# Substitutions in a nanobody designed against a GFA family protein

The target is a GFA family protein from Alphaproteobacteria.

Target sequence: MQILTGGCACGALRYQVRAAVIDAGYCHCLLCQRTTGAPVLAWASIPIEGVAYVAGTPSVYRSSAWGERRFCGTCGAQIDYRDREAPTSVSINIATLDEPGAIPPARHIFTAHRLPWFEVADDLPRHDAGA

Starting nanobody, numbered sequentially along the chain: QVQLQESGGGLVQAGGSLRLSCAASGSDIENRYNGWYRQAPGKQRELLASIALLGILNYADSVKDRFTISRDNAKNTVYLQINSLKPEDTAVYYCNSAPEDSPSSERDYWGQGTQVTVSS

The predicted pose of the binder on its target:
């Protein structure tokens, strides 16, 4: 099993991934747009036991009663999402991996609210809301 | 436990209107994705309209001139006003609620559906 590595833009946060990716996708939802300022967020779900921060302690934004998004308090890089009420997996933002090309997304979620000027040219499954 | 209950369907003559309601219990609908869908026999379920974070709306092109989605957070209810009905609008209409703060479908809820039948 290969170990993947990643972190924030400034180096204060570093993490390792030591488990297989369960799922990967593009999220077009409004919350992802607003928290990142980007038209889409690419994520990879990994078993929660398979992700560890090896440098630094992330800051936390509690985005709902159950959801939390972890980020670098120094540079603002958004690293992951987890569900505090059902903590079986964590979703790593793929672009924060050192080799993000290794994990291609497999589907699009929340496409009902994608920005009309932004379209990814592929044949992947599209879901209006969550998958 | 979250439950969604559709109502307001029925038999209506072509050209008529109906107001569909989707009442939620067990979770607030504010700042969630709420969608109205329909499914005719032998067809795939299709998205008609949705309302999401901050009340931002989306409509399928096929219905945007005739259908209106709205949300009343105080009543925890999502509405679909369906006007100028045609026989081809005959279908079971479903509401859906999904949190945008969840990449999985674990908190995606669907109602049981309400039948709309449009006669000529």
């Amino acid at each position: 099993m290969q170990i993947l590595t990643g972190g924030c833009a400034c180096g204060a946060l570093r993490y390792q991934v030591r488990a297989a990716v369960i799922d990967a996708g593009y999220c077009h939802c409004l919350l992802c747009q607003r928290t990142t300022g980007a038209p889409v967020l690419a994520w990879a779900s990994i078993p929660i036991e398979g992700v560890a921060y090896v440098a630094g302690t992330p800051s936390v934004y509690r985005s709902s009663a159950w959801g939390e998004r972890r980020f670098c308090g120094t540079c603002g890089a958004q690293i992951d999402y987890r569900d505090r009420e059902a903590p079986t997996s964590v979703s790593i933002n793929i672009a924060t991996l050192d080799e993000p090309g290794a994990i291609p997304p497999a589907r699009h979620i929340f496409t009902a609210h994608r920005l009309p000027w932004f379209e990814v040219a592929d044949d992947l499954p599209r879901h209006d809301a969550g998958a | 436990q979250v439950q969604l209950q559709e109502s307001g369907g029925g038999l209506v003559q072509a050209g008529g209107s109906l107001r569909l309601s989707c009442a939620a219990s067990g979770s607030d609908i504010e700042n969630r994705y709420n969608g109205w869908y329909r499914q005719a026999p032998g067809k795939q379920r299709e998205l008609l309209a949705s309302i999401a974070l901050l009340g931002i709306l989306n409509y399928a092109d096929s219905v945007k001139d005739r259908f209106t989605i709205s949300r009343d957070n105080a009543k925890n209810t999502v509405y679909l006003q369906i006007n100028s009905l045609k026989p081809e609008d005959t279908a079971v209409y479903y509401c859906n609620s999904a949190p945008e703060d969840s990449p999985s479908s674990e908190r995606d809820y669907w109602g049981q559906g309400t039948q709309v039948t449009v006669s000529s």

All structures and binding changes described here are computed predictions, not measurements.

## 1. S102->R

Next to the starting design, the S102->R mutant is predicted to bind about equally well. In CDR3, S102 only grazes target Y81 and F110. Arginine reaches target L41, W43, Y81 and S91 and hydrogen-bonds to N93, but brings its positive charge close to target R69. The neighboring binder residue D101 also loses its hydrogen bond to target S63. These costs may cancel the added packing, and the starting sequence remains the working design.

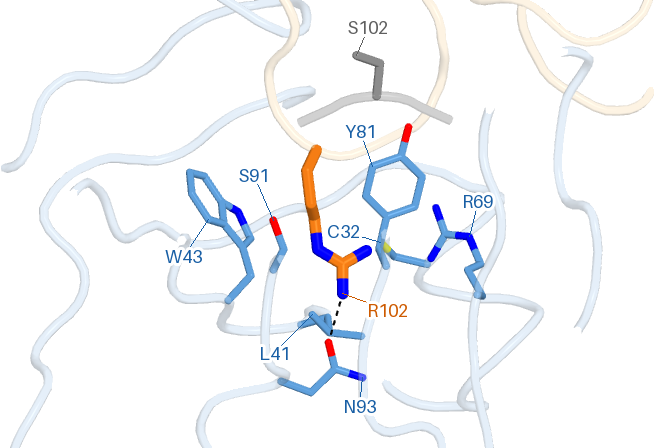
S102->R, with the old side chain in gray, the new one in orange and target residues, including L41, W43, R69, Y81 and N93, in blue. Throughout, dashed lines are the polar contacts of just the one model drawn; the text counts only contacts that most of the models share.

## 2. L57->T

Carrying L57->T, the binder is predicted to bind better than the working design. This CDR2 position makes only glancing contact with target H113, whether it holds leucine or the smaller, more polar threonine. Elsewhere, binder E100 gains a hydrogen bond to the backbone of target L30, while binder L54 leaves target R34. That hydrogen bond also appears in mutant 1 without a benefit, so the contacts do not readily explain the gain. T57 is carried forward.

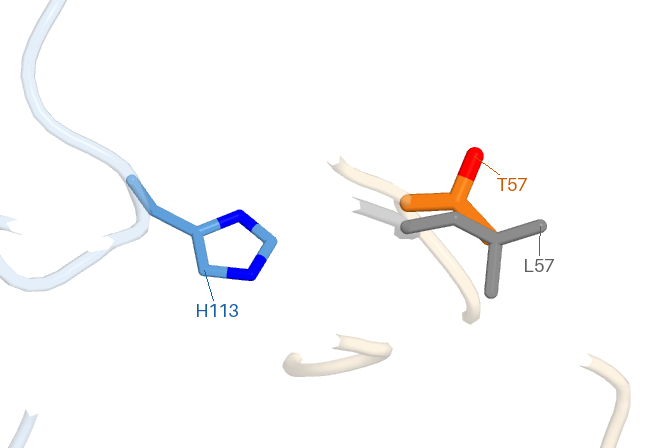
L57->T beside target H113.

## 3. A52->P/I56->V

With A52->P/I56->V in CDR2, predicted affinity for the target falls. Proline keeps the alanine's contact with target H113 and adds one with L30, and valine still rests against L30 as isoleucine does. However, binder L53 loses target L30, and binder A98 loses target F110. New CDR1 contacts around target A65 and W66 apparently do not compensate. The loop may sit differently against the helix bearing L30, but this mutant cannot separate the two substitutions, and neither is kept.

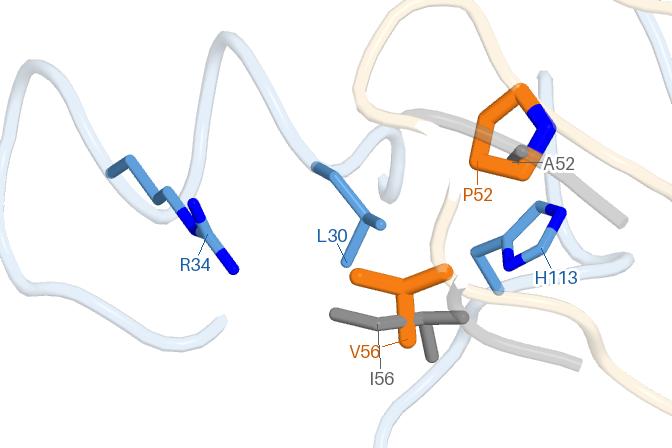
A52->P/I56->V with target L30, R34 and H113.

## 4. N96->H/R107->L

Compared with the working design, the N96->H/R107->L mutant binds worse in the model. At the base of CDR3, asparagine and histidine alike lie at the fringe of target A129. Binder R107 lies against target W66 and forms salt bridges with D83 and E85, whereas leucine finds no lasting contact. Binder D101 also loses packing against target S63 and S64. Removing a positive charge from an acidic patch is the likelier cause, although neither substitution is tested alone. Both are dropped.

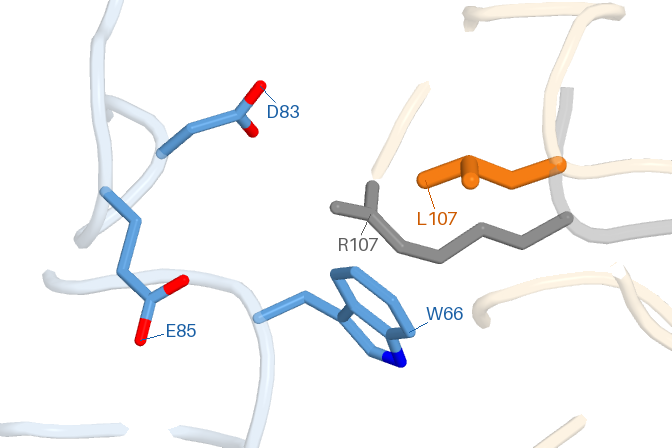
R107->L with target W66, D83 and E85.

## 5. P99->L/S105->N

Carrying P99->L/S105->N in CDR3, the binder is expected to bind much like the working design. Leucine takes over the proline's nonpolar contact with target W66. Asparagine settles against A131, the last residue of the target chain, which serine only brushes. Binder L54 regains target R34, but binder D101 loses its backbone hydrogen bond to W66. The small gains and losses appear to balance, and the working design is unchanged.

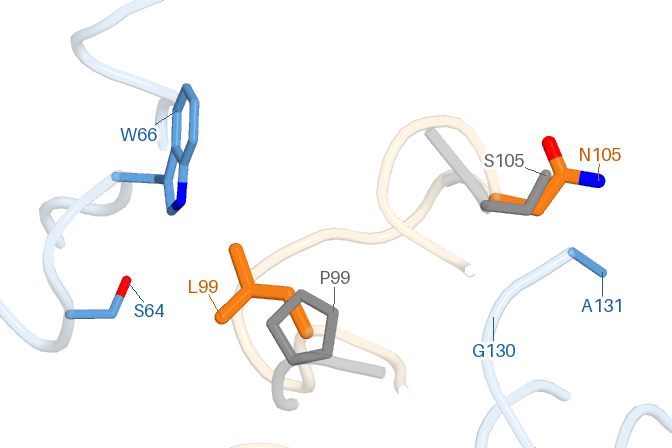
P99->L/S105->N with target S64, W66, G130 and A131.

## 6. Y33->N/A98->I

When Y33->N/A98->I is introduced, predicted affinity falls sharply. The ring of Y33, in CDR1, spans target F110, A112, H113 and A129. Asparagine retains the F110 contact and hydrogen-bonds to H113, but covers less of this surface. In CDR3, I98 keeps the alanine's contact with F110 and extends to A129. Nearby, binder S50 and A52 both lose target H113, and framework Y37 loses target D128. Loss of the ring, crowding by isoleucine, or both could unsettle this patch. Neither substitution is retained.

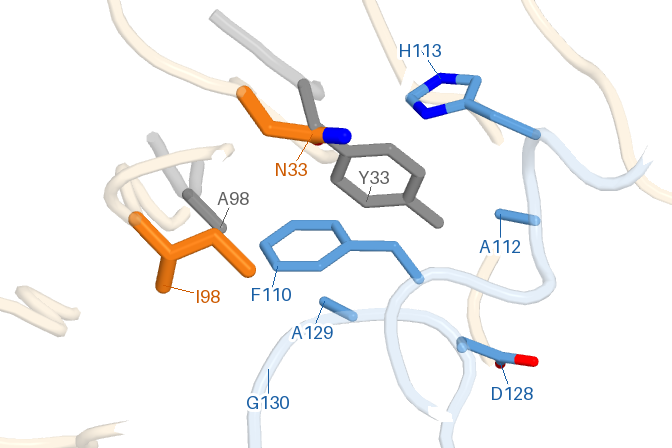
Y33->N/A98->I with target F110, A112, H113, D128 and A129.

## 7. Y33->F

Relative to the working design, the Y33->F mutant shows about the same predicted binding. Phenylalanine lacks the tyrosine hydroxyl but covers the same target residues, F110, A112, H113 and A129. The only contact lost is between framework L47 and target A112. The ring therefore seems to do the work here, with the hydroxyl dispensable. The working design keeps Y33.

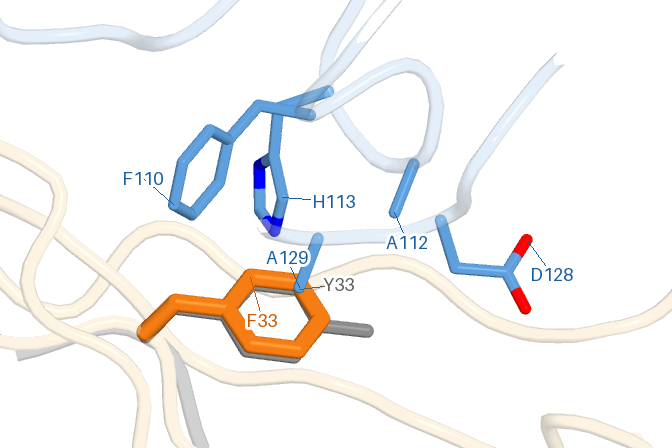
Y33->F with target F110, A112, H113 and A129.

## 8. N58->S

Carrying N58->S, the binder is predicted to perform like the working design. In CDR2, N58 hydrogen-bonds to the backbone of target A112, and the shorter serine preserves that bond. Either small polar side chain appears adequate, and N58 stays.

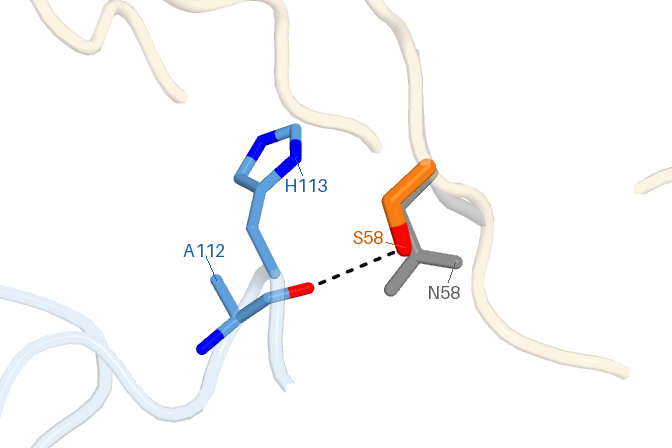
N58->S with target A112 and H113.

## 9. Y33->F/P103->F

With Y33->F/P103->F in the binder, computed affinity rises. F33 again reproduces the tyrosine's contacts. In CDR3, P103 rests on target W43 and Y81, and phenylalanine keeps both while reaching C27, C32, L41 and S91. Because Y33->F alone is neutral in the same background, the gain most likely comes from F103. A large aromatic ring suits this mostly hydrophobic pocket, formed largely by target strands, which proline seems to fill only partly. Both substitutions enter the working design.

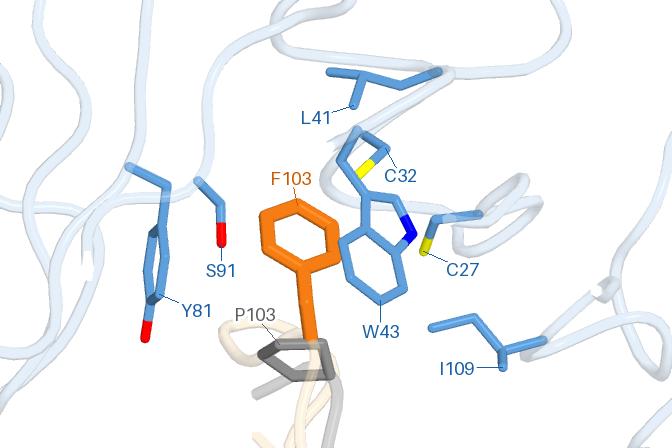
P103->F with target C27, C32, L41, W43, Y81 and S91.

## 10. E30->D

Next to the working design, the E30->D mutant is modelled to bind about as well. Neither acidic residue holds a persistent target contact at this CDR1 position, so the substitution shortens a side chain outside the interface while preserving its charge. Binder D101 gains packing against target W66, and binder E100 loses target F110, with no evident net effect. E30 is retained.

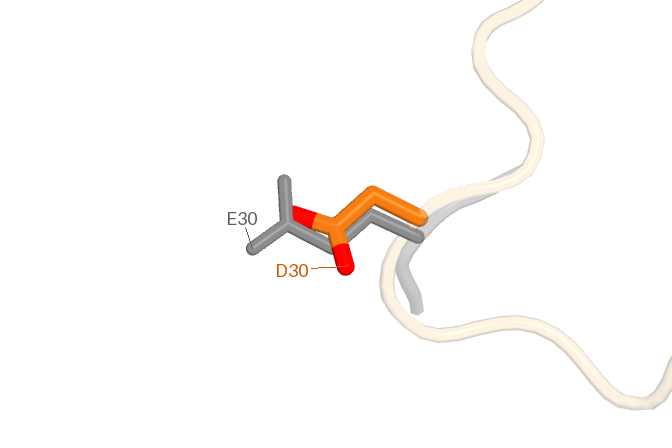
E30->D, with no target residue near enough to be drawn.

## 11. S50->L

Carrying S50->L, the binder is predicted to bind far worse than the working design. The hydroxyl of S50, in CDR2, hydrogen-bonds to target H113. Leucine cannot make that bond and lies against A112 instead. Binder A52 also loses target H113, and binder L53 loses target L30. The site seems to require a small polar residue, since a bulky nonpolar one both removes the histidine's partner and may displace the rest of the loop. The substitution is discarded.

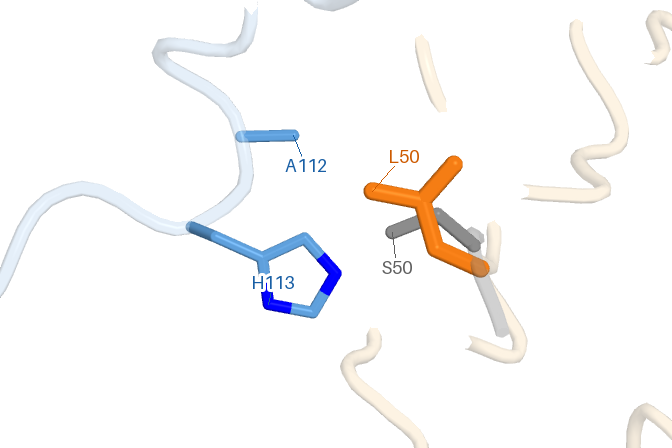
S50->L with target A112 and H113.

## 12. F103->D

When F103->D is introduced, predicted affinity drops. Aspartate contacts and hydrogen-bonds to target S91, but gives up the ring's packing against C27, C32, L41, W43 and Y81. Binder R107 also loses its salt bridge to target E85, while binder D108 gains a hydrogen bond to the backbone of target G130. The new polar contacts probably cannot repay the cost of vacating a hydrophobic pocket and placing a charge at it. F103 stays.

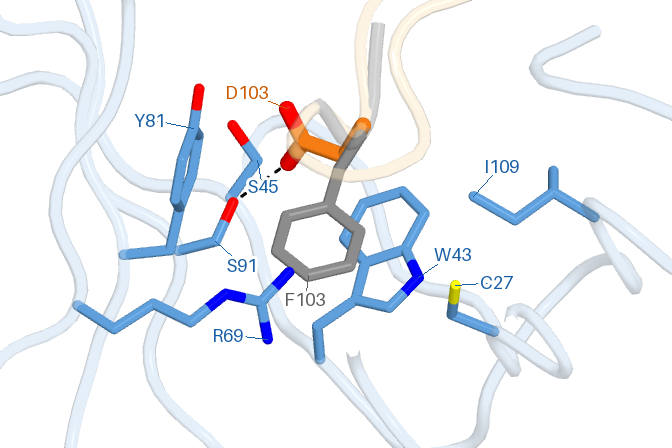
F103->D with target C27, W43, Y81 and S91.

## 13. P99->A/E100->T

Against the working design, the P99->A/E100->T mutant is predicted to bind much worse. Before substitution, these CDR3 residues engage separate parts of the target: P99 lies against W66, and E100 contacts C29 and F110 and hydrogen-bonds to the backbone of L30. The mutant cannot be placed on the target with confidence, so its contacts are unknown. Mutant 5 suggests that proline itself is not essential, but alanine offers less surface than proline or leucine, and threonine lacks the reach and charge of glutamate. Either could be responsible, and neither is kept.

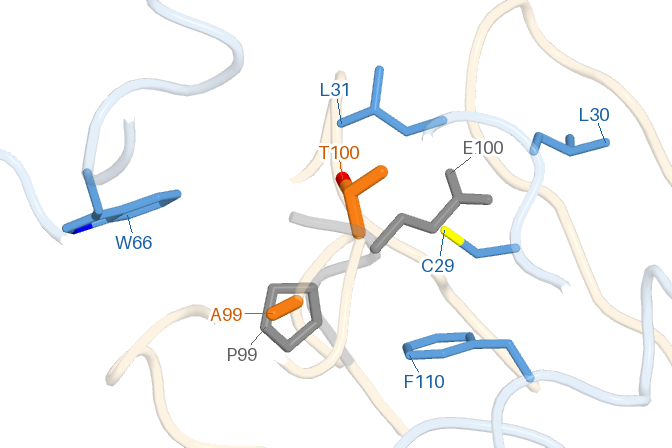
P99->A/E100->T with target C29, L30, L31, W66 and F110.

## 14. D28->I

Carrying D28->I, the binder is expected to bind better than the working design. Neither aspartate nor isoleucine makes a stable target contact from this CDR1 position. Further along the loop, however, binder E30 now lies against target W66, and binder R32 hydrogen-bonds to the backbone of target S63. Binder E100 loses target F110. The benefit is probably indirect, with the uncharged, branched residue favoring a CDR1 shape that meets the target's S63–W66 loop. I28 is carried forward.

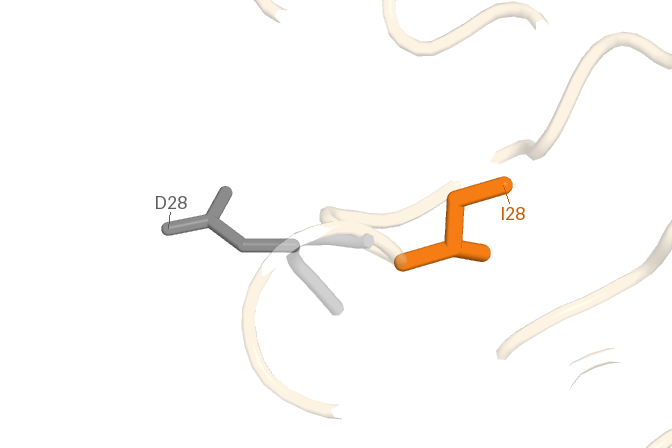
D28->I, with no target residue close enough to be shown.

## 15. A52->P

With A52->P alone, modelled affinity falls. Proline preserves the contact with target H113, but binder L53 loses target L30, as in mutant 3, and binder L54 moves against target L30 and L31. In CDR1, binder N31 gains target W66, while the contacts of E30 with W66 and R32 with S63 disappear. Proline restricts the backbone and lacks an amide hydrogen, so it may force a less suitable CDR2 conformation. A52 is retained.

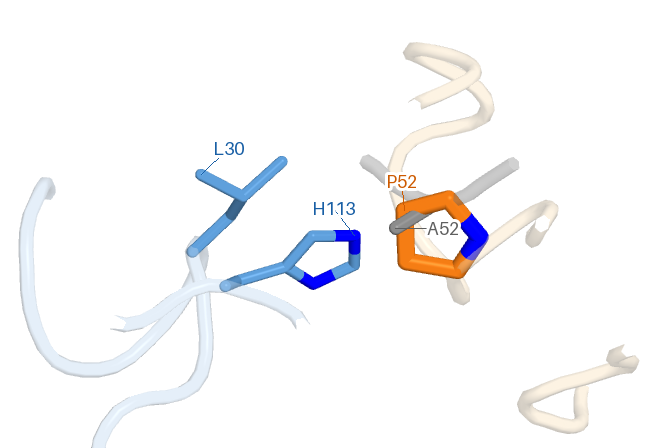
A52->P with target L30 and H113.

## 16. I56->V

Next to the working design, the I56->V mutant is predicted to bind far worse. Valine is one carbon smaller and still touches target L30. The losses lie elsewhere: binder E30 leaves target W66, binder R32 loses its hydrogen bond to target S63, and binder D101 no longer packs against target Y81. Isoleucine may help set the angle at which the binder meets the target, but the local contacts do not account for so large an effect. The penalty is milder in mutant 3, which includes A52->P and has a different background. I56 stays.

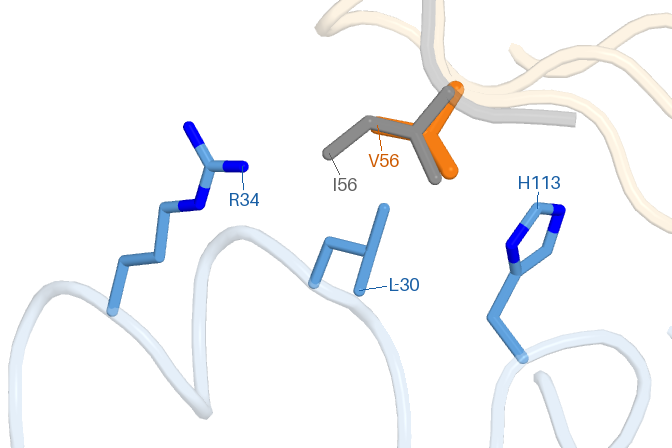
I56->V with target L30, R34 and H113.

## Final design and target preferences

The best design overall is mutant 14, which carries D28->I/Y33->F/L57->T/P103->F. It is predicted to bind far better than the starting nanobody, and its interface is modelled with confidence.

Final sequence: QVQLQESGGGLVQAGGSLRLSCAASGSIIENRFNGWYRQAPGKQRELLASIALLGITNYADSVKDRFTISRDNAKNTVYLQINSLKPEDTAVYYCNSAPEDSFSSERDYWGQGTQVTVSS

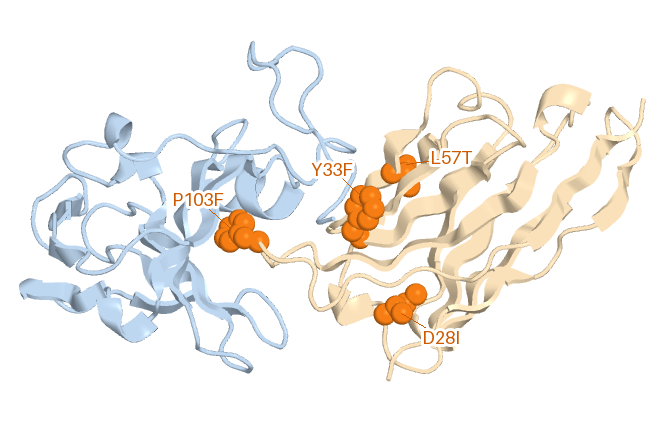
The final complex, with the target in pale blue, the binder in pale orange and side chains that differ from the start as orange spheres.

In CDR3, the predictions favor a large aromatic residue at 103, filling the target pocket around L41, W43 and Y81. They support keeping binder R107 opposite target D83 and E85, proline or leucine at 99 against target W66, and glutamate at 100, although each was varied only alongside another substitution. Binder D101, never varied, appears central, with a salt bridge to target R69 and hydrogen bonds to S63, S64, W66 and Y81.

Around target F110, A112 and H113, the predictions favor tyrosine or phenylalanine at binder position 33, serine at 50 and alanine at 52, with asparagine or serine at 58. At the target helix, they favor isoleucine at 56 against L30, alongside binder L53. I28 and T57 also help in the models, despite making little or no target contact.

The predictions disfavor leucine at 50, proline at 52, valine at 56 and aspartate at 103, along with the paired substitutions Y33->N/A98->I, N96->H/R107->L and P99->A/E100->T. Extra packing near target R69 brings no predicted benefit when it comes with a positive charge at binder position 102.